The target was a Phage Tail Collar Domain protein from Bacillota.

Target sequence: MVQAKPCAICLGECREAIYLVKEDDIMDYFLGQIVVFPYSFVPMGWLLCNGQILQIQQYTALFSLIGNKFGGNGTTTFAIPNLQGAEPQPGTGYYICISGIYPTRD

Starting binder, a nanobody numbered sequentially along its chain: QVQLVESGGGLVQPGGSLRLSCAASGFTISKGLMNWYRQVPGQGLEWVTSITPYGYILYADSVKGRFTVSRDNPKSTVSLQMNSLKPEDTGVYYCMALRLGRTLGSHWGQGTQVTVSS

Modelled complex:
């Protein structure tokens, strides 16, 4: 049985929803948030925190938050943190959010 | 329909100044990440500066102290004051607006040529 996902505020606007979820119950991650996941794959919207080099042009918003303090040249490239080996348990990994809400600054 | 139009480029001698302007339409610049990039001849596209919705500003090391980015929210315009220009600053300067939130989207202007030579 496929269960439609009604948005409590926008029932007619969530036509392809397959879950019963209120909009205020949807959990969003902040851009650059680091989370431990036990997956055998890299979830959509995340990158493994392995120190990889990214193009600033493709990840400008993330770059605006973390700069090149983890590596890269700061004009075309930057790095995400390398947290390999710091996992709390074998079989888990640290992942950084690349598709999330831009956090507010004071 | 989002449009970004850069202007203010031209030919200038080393040590000179130029002021670039980026006029935005169909985009609320106070809610986006506004960026300047440059395409240097024979090299890739380089990030130059960003200004966040909250006024926090970032500069590439190569331009820090020489370039100043600003925005005028009522006029929907971002400006780049470029002082003490060097031949290395020669390139096509692009304005880029990045929509922030759950869905990120980027918009690019057509670019304006800056040439620094004697």
């Amino acid at each position: 049985m496929v269960q439609a996902k009604p948005c409590a505020i926008c029932l007619g606007e969530c036509r392809e929803a397959i879950y019963l979820v209120k909009e205020d119950d949807i959990m969003d991650y902040f851009l650059g948030q680091i989370v431990v996941f036990p997956y055998s794959f890299v979830p959509m919207g995340w990158l493994l925190c392995n120190g990889q080099i990214l193009q600033i042009q493709q990840y400008t918003a993330l770059f605006s938050l973390i700069g090149n303090k983890f590596g890269g040249n700061g004009t075309t490239t930057f790095a995400i943190p390398n947290l390999q080996g710091a996992e709390p348990q074998p079989g888990t990994g640290y992942y950084i959010c690349i598709s999330g809400i831009y956090p507010t600054r004071d | 329909q989002v449009q970004l139009v850069e202007s203010g480029g031209g030919l200038v001698q080393p040590g000179g100044s130029l002021r670039l302007s980026c006029a935005a339409s169909g985009f609320t610049i106070s809610k986006g990440l506004m960026n300047w990039y440059r395409q240097v001849p024979g090299q890739g596209l380089e990030w130059v500066t960003s200004i966040t919705p909250y006024g926090y500003i970032l500069y590439a090391d190569s331009v820090k102290g020489r370039f100043t980015v600003s925005r005028d929210n009522p006029k929907s315009t971002v400006s780049l004051q470029m002082n003490s220009l060097k031949p290395e600053d020669t390139g096509v300067y692009y304005c880029m607006a990045l929509r922030l939130g759950r869905t990120l989207g980027s918009h690019w202007g057509q670019g304006t040529q800056v040439t620094v030579s004697s």

Nothing was tested at the bench; all structures and effects on binding were computed predictions.

## Candidate 1: position 35

Predicted engagement of the target waned sharply when the binder's asparagine 35 was changed to phenylalanine. Asn35, in CDR1, had only grazed the target's helical Thr60, and the variant had no credible bound arrangement. There may have been too little room beside the helix for an aromatic ring.

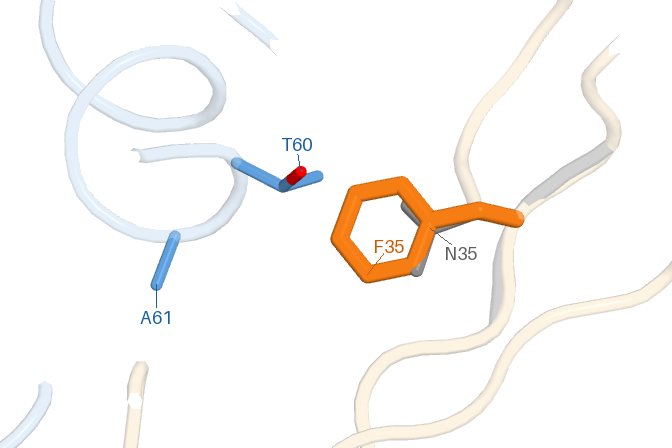
Asparagine 35 to phenylalanine, overlaid on the earlier pose near target Thr60 and Ala61, with the old side chain gray, the new one orange and target residues blue. Only one of the repeated predictions is pictured each time, with dashes for its possible hydrogen bonds; the text follows the consensus of the predictions, so the two can differ.

## Candidate 2: positions 50 and 100

With serine 50 to valine and leucine 100 to tryptophan in place, the binder was predicted to fall far short of the incumbent, the best design so far. Ser50 in CDR2 had brushed target Thr60, while Leu100 in CDR3 had rested against target Tyr102. No reliable complex emerged. Both substitutions added bulk, and either could have caused crowding.

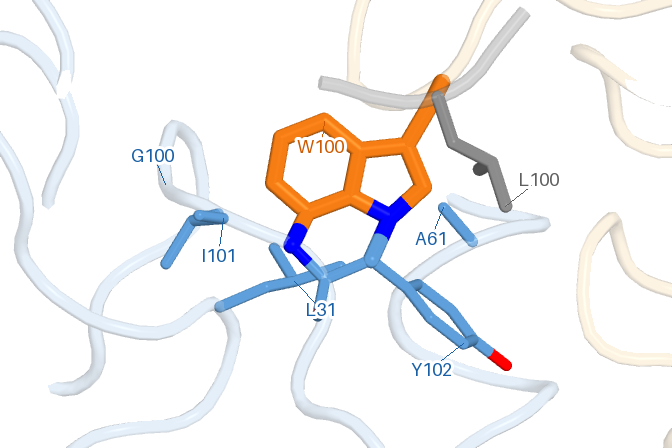
Leucine 100 to tryptophan, with target Leu31, Ala61 and Tyr102.

## Candidate 3: position 52

Threonine 52 to lysine, set against the incumbent, had the advantage in predicted binding. Thr52 in CDR2 had made only glancing contact with target Tyr102. Lysine lay against the target's helical Ser64 and hydrogen-bonded to its backbone, suggesting that a long, flexible donor could reach a partner that threonine could not. This variant became the incumbent.

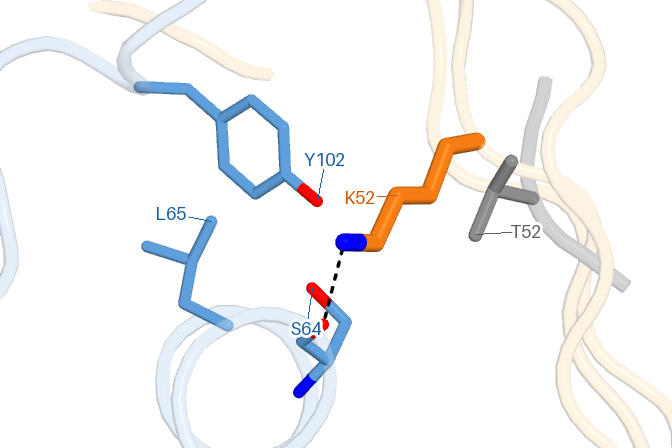
Threonine 52 to lysine, with target Ser64, Leu65 and Tyr102.

## Candidate 4: positions 101 and 102

For glycine 101 to tyrosine with arginine 102 to phenylalanine, the computed outcome was a large loss against the incumbent. In CDR3, Gly101 had skimmed target Gly100. Arg102 had formed a salt bridge with target Asp28, hydrogen-bonded to the backbone of Glu23 and Ile26, and leaned on Ile26. The variant found no dependable pose. Phenylalanine could supply neither the charge nor the hydrogen bonds, although replacing the flexible glycine may also have hurt.

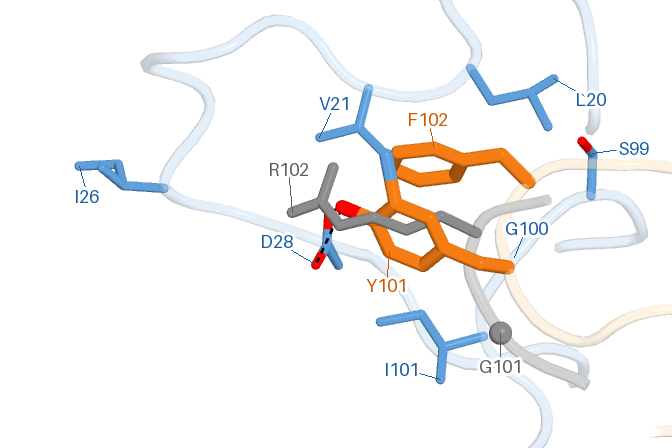
Glycine 101 to tyrosine and arginine 102 to phenylalanine, with target Ile26, Asp28 and Gly100.

## Candidate 5: positions 52 and 100

Modelled engagement fell steeply with lysine 52 to phenylalanine and leucine 100 to tryptophan, and the binder could not be placed with confidence. Phenylalanine lacked lysine's donor for the target's Ser64 backbone, while tryptophan enlarged the side chain facing target Tyr102. Trp100 had now appeared in two heavy losses, though never alone.

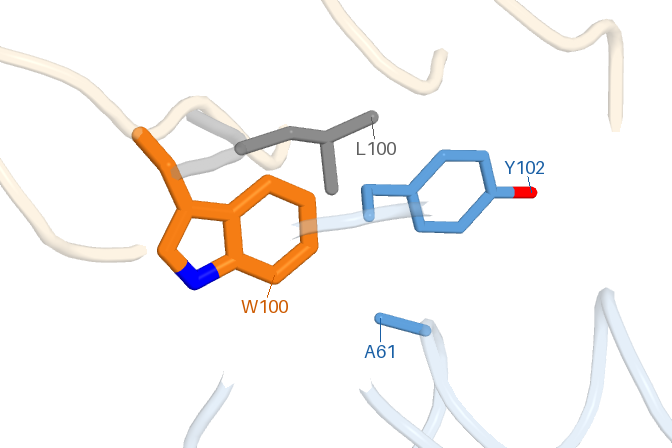
Leucine 100 to tryptophan, overlaid on the earlier pose near target Ala61 and Tyr102.

## Candidate 6: position 102

Carrying arginine 102 to asparagine, the binder was expected to underperform the incumbent badly, and no convincing complex formed. Asparagine can donate hydrogen bonds, but it is short and neutral. Since neither it nor phenylalanine had served here, the target's Asp28 and neighboring backbone probably called for arginine's reach and positive charge.

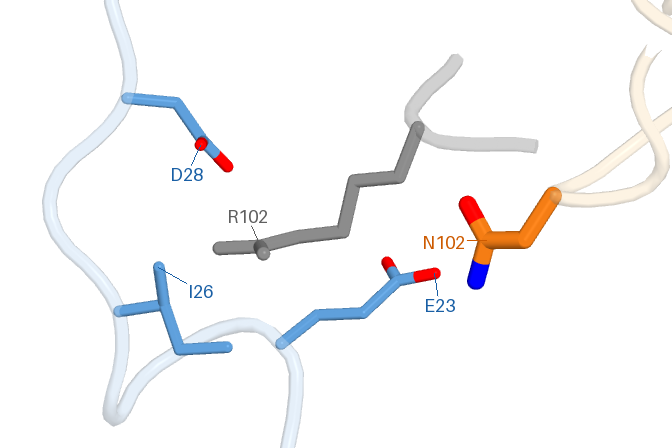
Arginine 102 to asparagine, overlaid on the earlier pose near target Glu23, Ile26 and Asp28.

## Candidate 7: positions 33 and 53

Between the incumbent and a variant with leucine 33 to arginine and proline 53 to asparagine, predictions favored the incumbent by a wide margin. Leu33 in CDR1 had covered target Thr60, Ala61 and Ser64, and Pro53 in CDR2 had met target Tyr102. The variant's placement was uncertain. Burying a charge against the helix or loosening a proline-stiffened loop could each have been responsible.

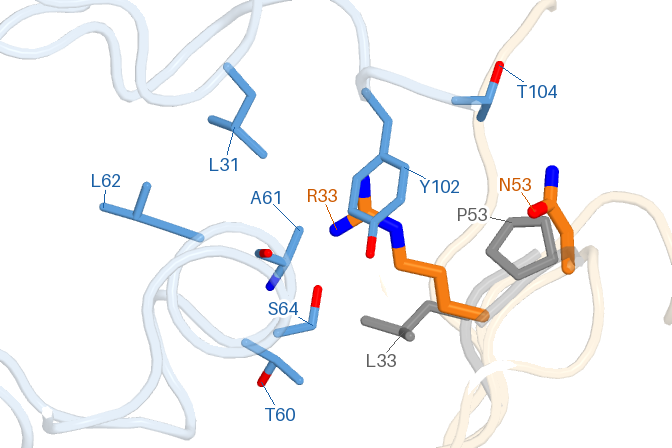
Leucine 33 to arginine and proline 53 to asparagine, overlaid on the earlier pose near target Thr60, Ala61, Ser64 and Tyr102.

## Candidate 8: positions 52 and 100

The predicted result of lysine 52 to histidine with leucine 100 to methionine was a heavy loss relative to the incumbent. Histidine preserved the interactions with target Ser64 and added a hydrogen bond to target Tyr102. Methionine, however, made no lasting contact, and framework Tyr37 lost its hydrogen bond to the target's Ile56 backbone. The new bond evidently did not compensate, though the blame could not be assigned to either substitution.

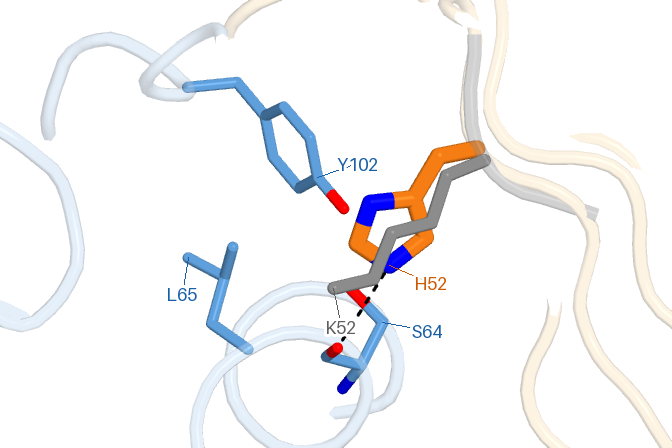
Lysine 52 to histidine, with target Ser64, Leu65 and Tyr102.

## Candidate 9: position 104

With leucine 104 to tyrosine, predicted engagement persisted essentially unchanged. Leu104 in CDR3 had no stable partner, whereas tyrosine lay against target Leu31 and hydrogen-bonded to the backbone of target Gly100. Why these contacts brought no benefit was unclear, and the incumbent kept its leucine.

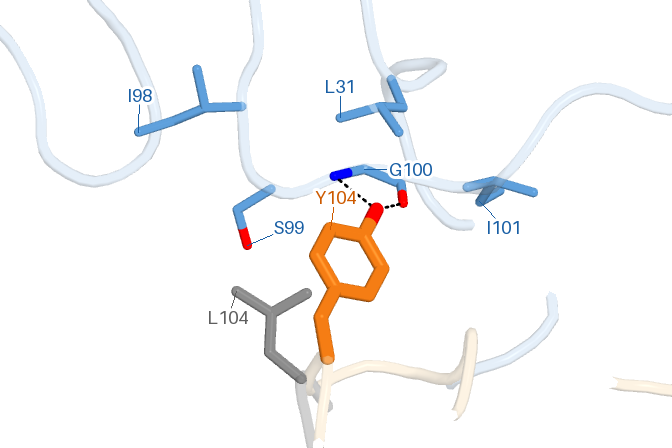
Leucine 104 to tyrosine, with target Leu31 and Gly100.

## Candidate 10: positions 96 and 100

With methionine 96 to asparagine and leucine 100 to methionine, the binder appeared in the model to underperform the incumbent. The shorter, polar Asn96 gave up methionine's contact with target Thr60, and the pose shifted. Met100 now touched target Ile18 and Leu20 as well as Tyr102. Elsewhere, binder Lys31 met target Leu20, binder Gly101 formed a backbone hydrogen bond with target Ile18, and binder Leu104 reached target Ala17. These additions apparently did not make up for disturbing the original fit.

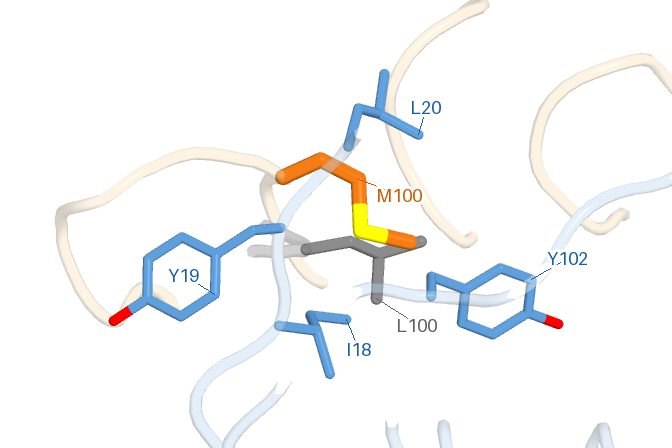
Leucine 100 to methionine, with the earlier binder overlaid on the new pose near target Ile18, Leu20 and Tyr102.

## Candidate 11: position 105

Glycine 105 to valine against the incumbent was a tie in computed binding. Neither residue held a persistent contact with the target, so this part of CDR3 presumably had room for a small branched side chain but nothing to offer it. Glycine was retained.

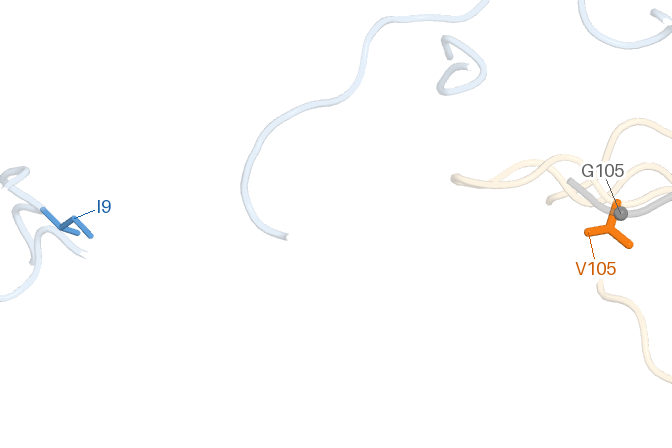
Glycine 105 to valine, with target Ile9.

## Candidate 12: positions 33 and 58

Leucine 33 to asparagine together with leucine 58 to asparagine gave a large predicted loss, with no trustworthy pose. Leu33 had spanned target Thr60, Ala61 and Ser64, and Leu58 in CDR2 had also pressed on Ser64. Asparagine approaches leucine in size but is costly to bury without hydrogen-bond partners. The result suggested a need for nonpolar cover on this helix, without showing which leucine mattered more.

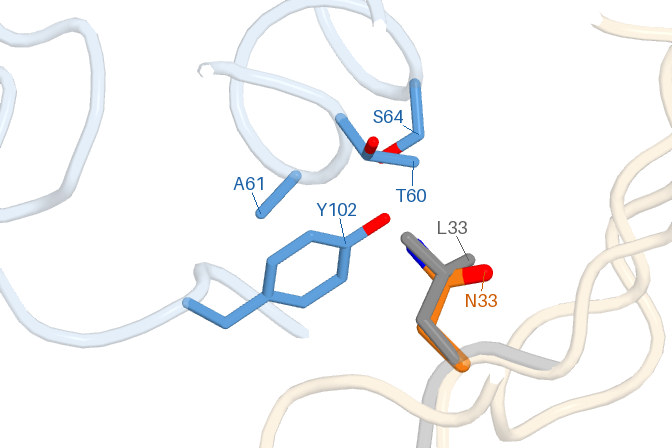
Leucine 33 to asparagine, overlaid on the earlier pose near target Thr60, Ala61 and Ser64.

## Candidate 13: position 98

Modelled engagement held level after leucine 98 was changed to methionine. Both side chains, in CDR3, sat against target Thr60 and Ala61, and in the variant binder Leu104 also reached target Leu31. One medium-sized nonpolar residue seemed able to stand in for another, and the incumbent was unchanged.

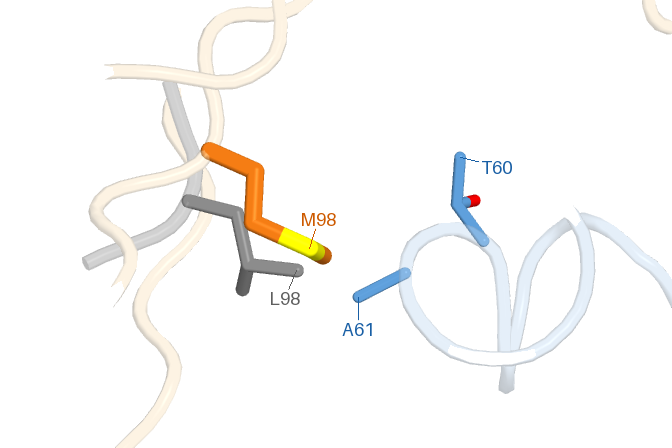
Leucine 98 to methionine, with target Thr60 and Ala61.

## Candidate 14: position 98

With leucine 98 to asparagine in place, the binder was predicted to trail the incumbent by a long way, and it lacked a well-defined pose. Because methionine had been tolerated, polarity was the likely cause: the methyl groups of target Thr60 and Ala61 offered an amide nothing in return for shedding its water.

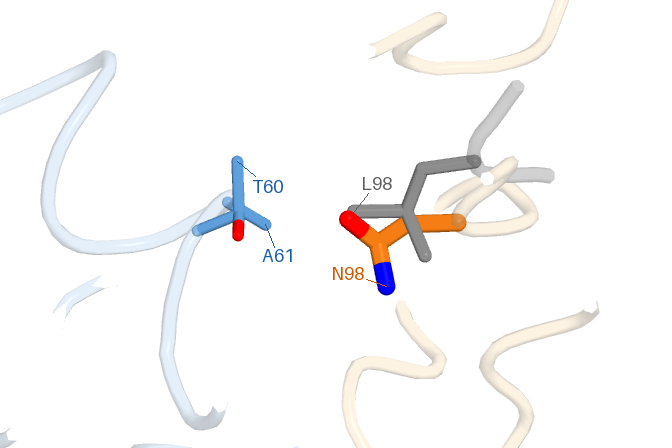
Leucine 98 to asparagine, with target Thr60 and Ala61.

## Candidate 15: positions 35 and 98

When asparagine 35 to threonine and leucine 98 to tryptophan were combined, the computed advantage lay overwhelmingly with the incumbent. Thr35 made fuller contact with target Thr60 than asparagine had, but Trp98 kept only target Ala61, and the binder moved. The large ring may have pushed it out of position, although threonine's part could not be separated.

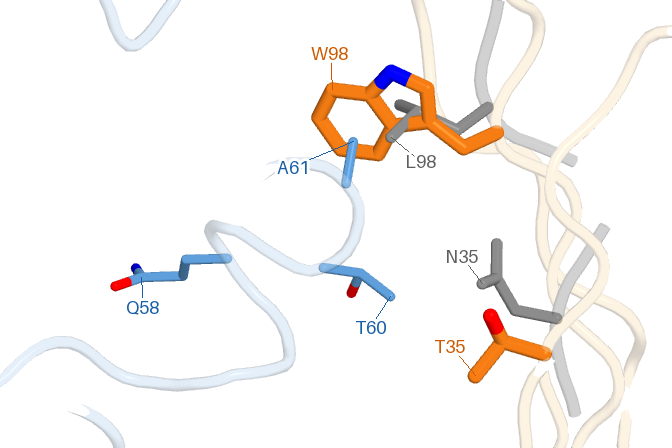
Asparagine 35 to threonine and leucine 98 to tryptophan, with target Gln58, Thr60 and Ala61.

## Candidate 16: position 106

For serine 106 to glutamate, the predicted comparison with the incumbent was a wash. Serine, in CDR3, had made no sustained contact, and glutamate merely brushed target Gln57. The new charge probably remained in solvent, and it was not carried forward.

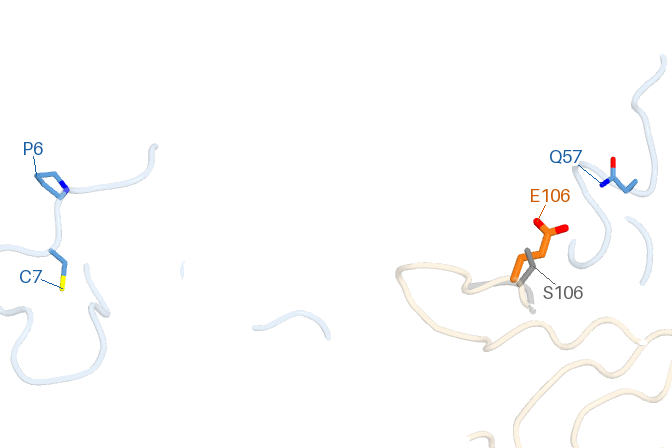
Serine 106 to glutamate, with target Pro6, Cys7 and Gln57.

## Candidate 17: positions 54 and 98

Predicted engagement intensified with tyrosine 54 to glycine and leucine 98 to isoleucine, and this variant became the incumbent. Gly54 in CDR2 surrendered tyrosine's contact with target Thr104, while Ile98 maintained those with target Thr60 and Ala61. Binder Leu104 gained target Leu31, and framework Trp108 lost target Gln57. The contacts did not readily explain the improvement, since the Leu31 contact had also appeared in ties. Isoleucine may have fitted the helix better, or glycine may have relaxed CDR2; neither was tested alone.

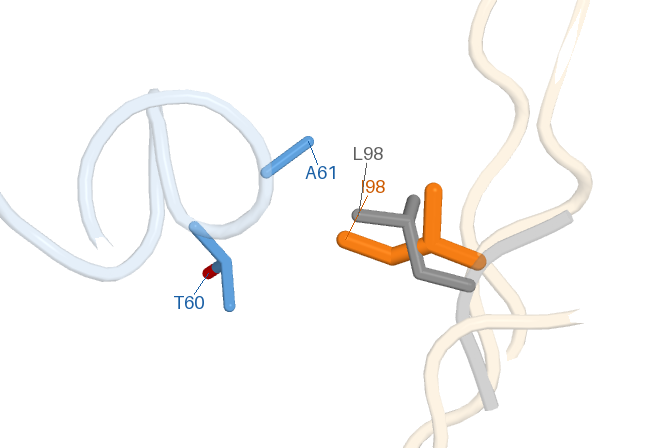
Leucine 98 to isoleucine, with target Thr60 and Ala61.

## What the predictions favored

The best design carried threonine 52 to lysine, tyrosine 54 to glycine and leucine 98 to isoleucine. It was predicted to bind better than the starting nanobody, with moderate confidence in the modelled interface.

Final sequence: QVQLVESGGGLVQPGGSLRLSCAASGFTISKGLMNWYRQVPGQGLEWVTSIKPGGYILYADSVKGRFTVSRDNPKSTVSLQMNSLKPEDTGVYYCMAIRLGRTLGSHWGQGTQVTVSS

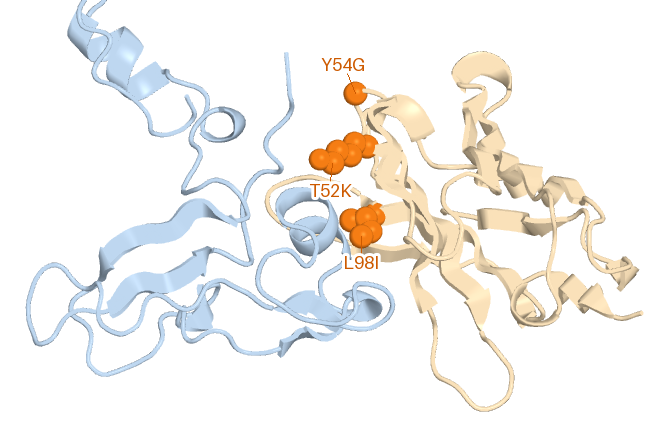
The final complex, with the target pale blue, the binder pale orange and the side chains that differ from the start shown as orange spheres.

The interface centered on the target's helical Thr60, Ala61 and Ser64. Here the predictions favored medium-sized nonpolar side chains: Leu33, Leu58, Met96 and an isoleucine, leucine or methionine at binder position 98. Beside them, framework Tyr37, Leu45 and Trp47, which were never varied, held target Ile56, Gln57, Thr60, Phe63 and Thr75.

Long, positively charged side chains were favored at two binder positions, Lys52 for the target's Ser64 backbone and Arg102 for its Asp28. Target Tyr102 was met by Pro53 and Leu100, and every variant that replaced either fared worse, though always with a second substitution. Binder positions 104 to 106 tolerated the changes tried, and the tyrosine at 54 was dispensable alongside Ile98.

The predictions argued against an aromatic ring at binder position 35, a polar amide at 98 and the loss of Arg102. Less directly, they discouraged tryptophan at 98 or 100 and polar residues at 33, 58 or 96. Above all, they favored keeping a compact, nonpolar fit on the helix over adding contacts around its edge.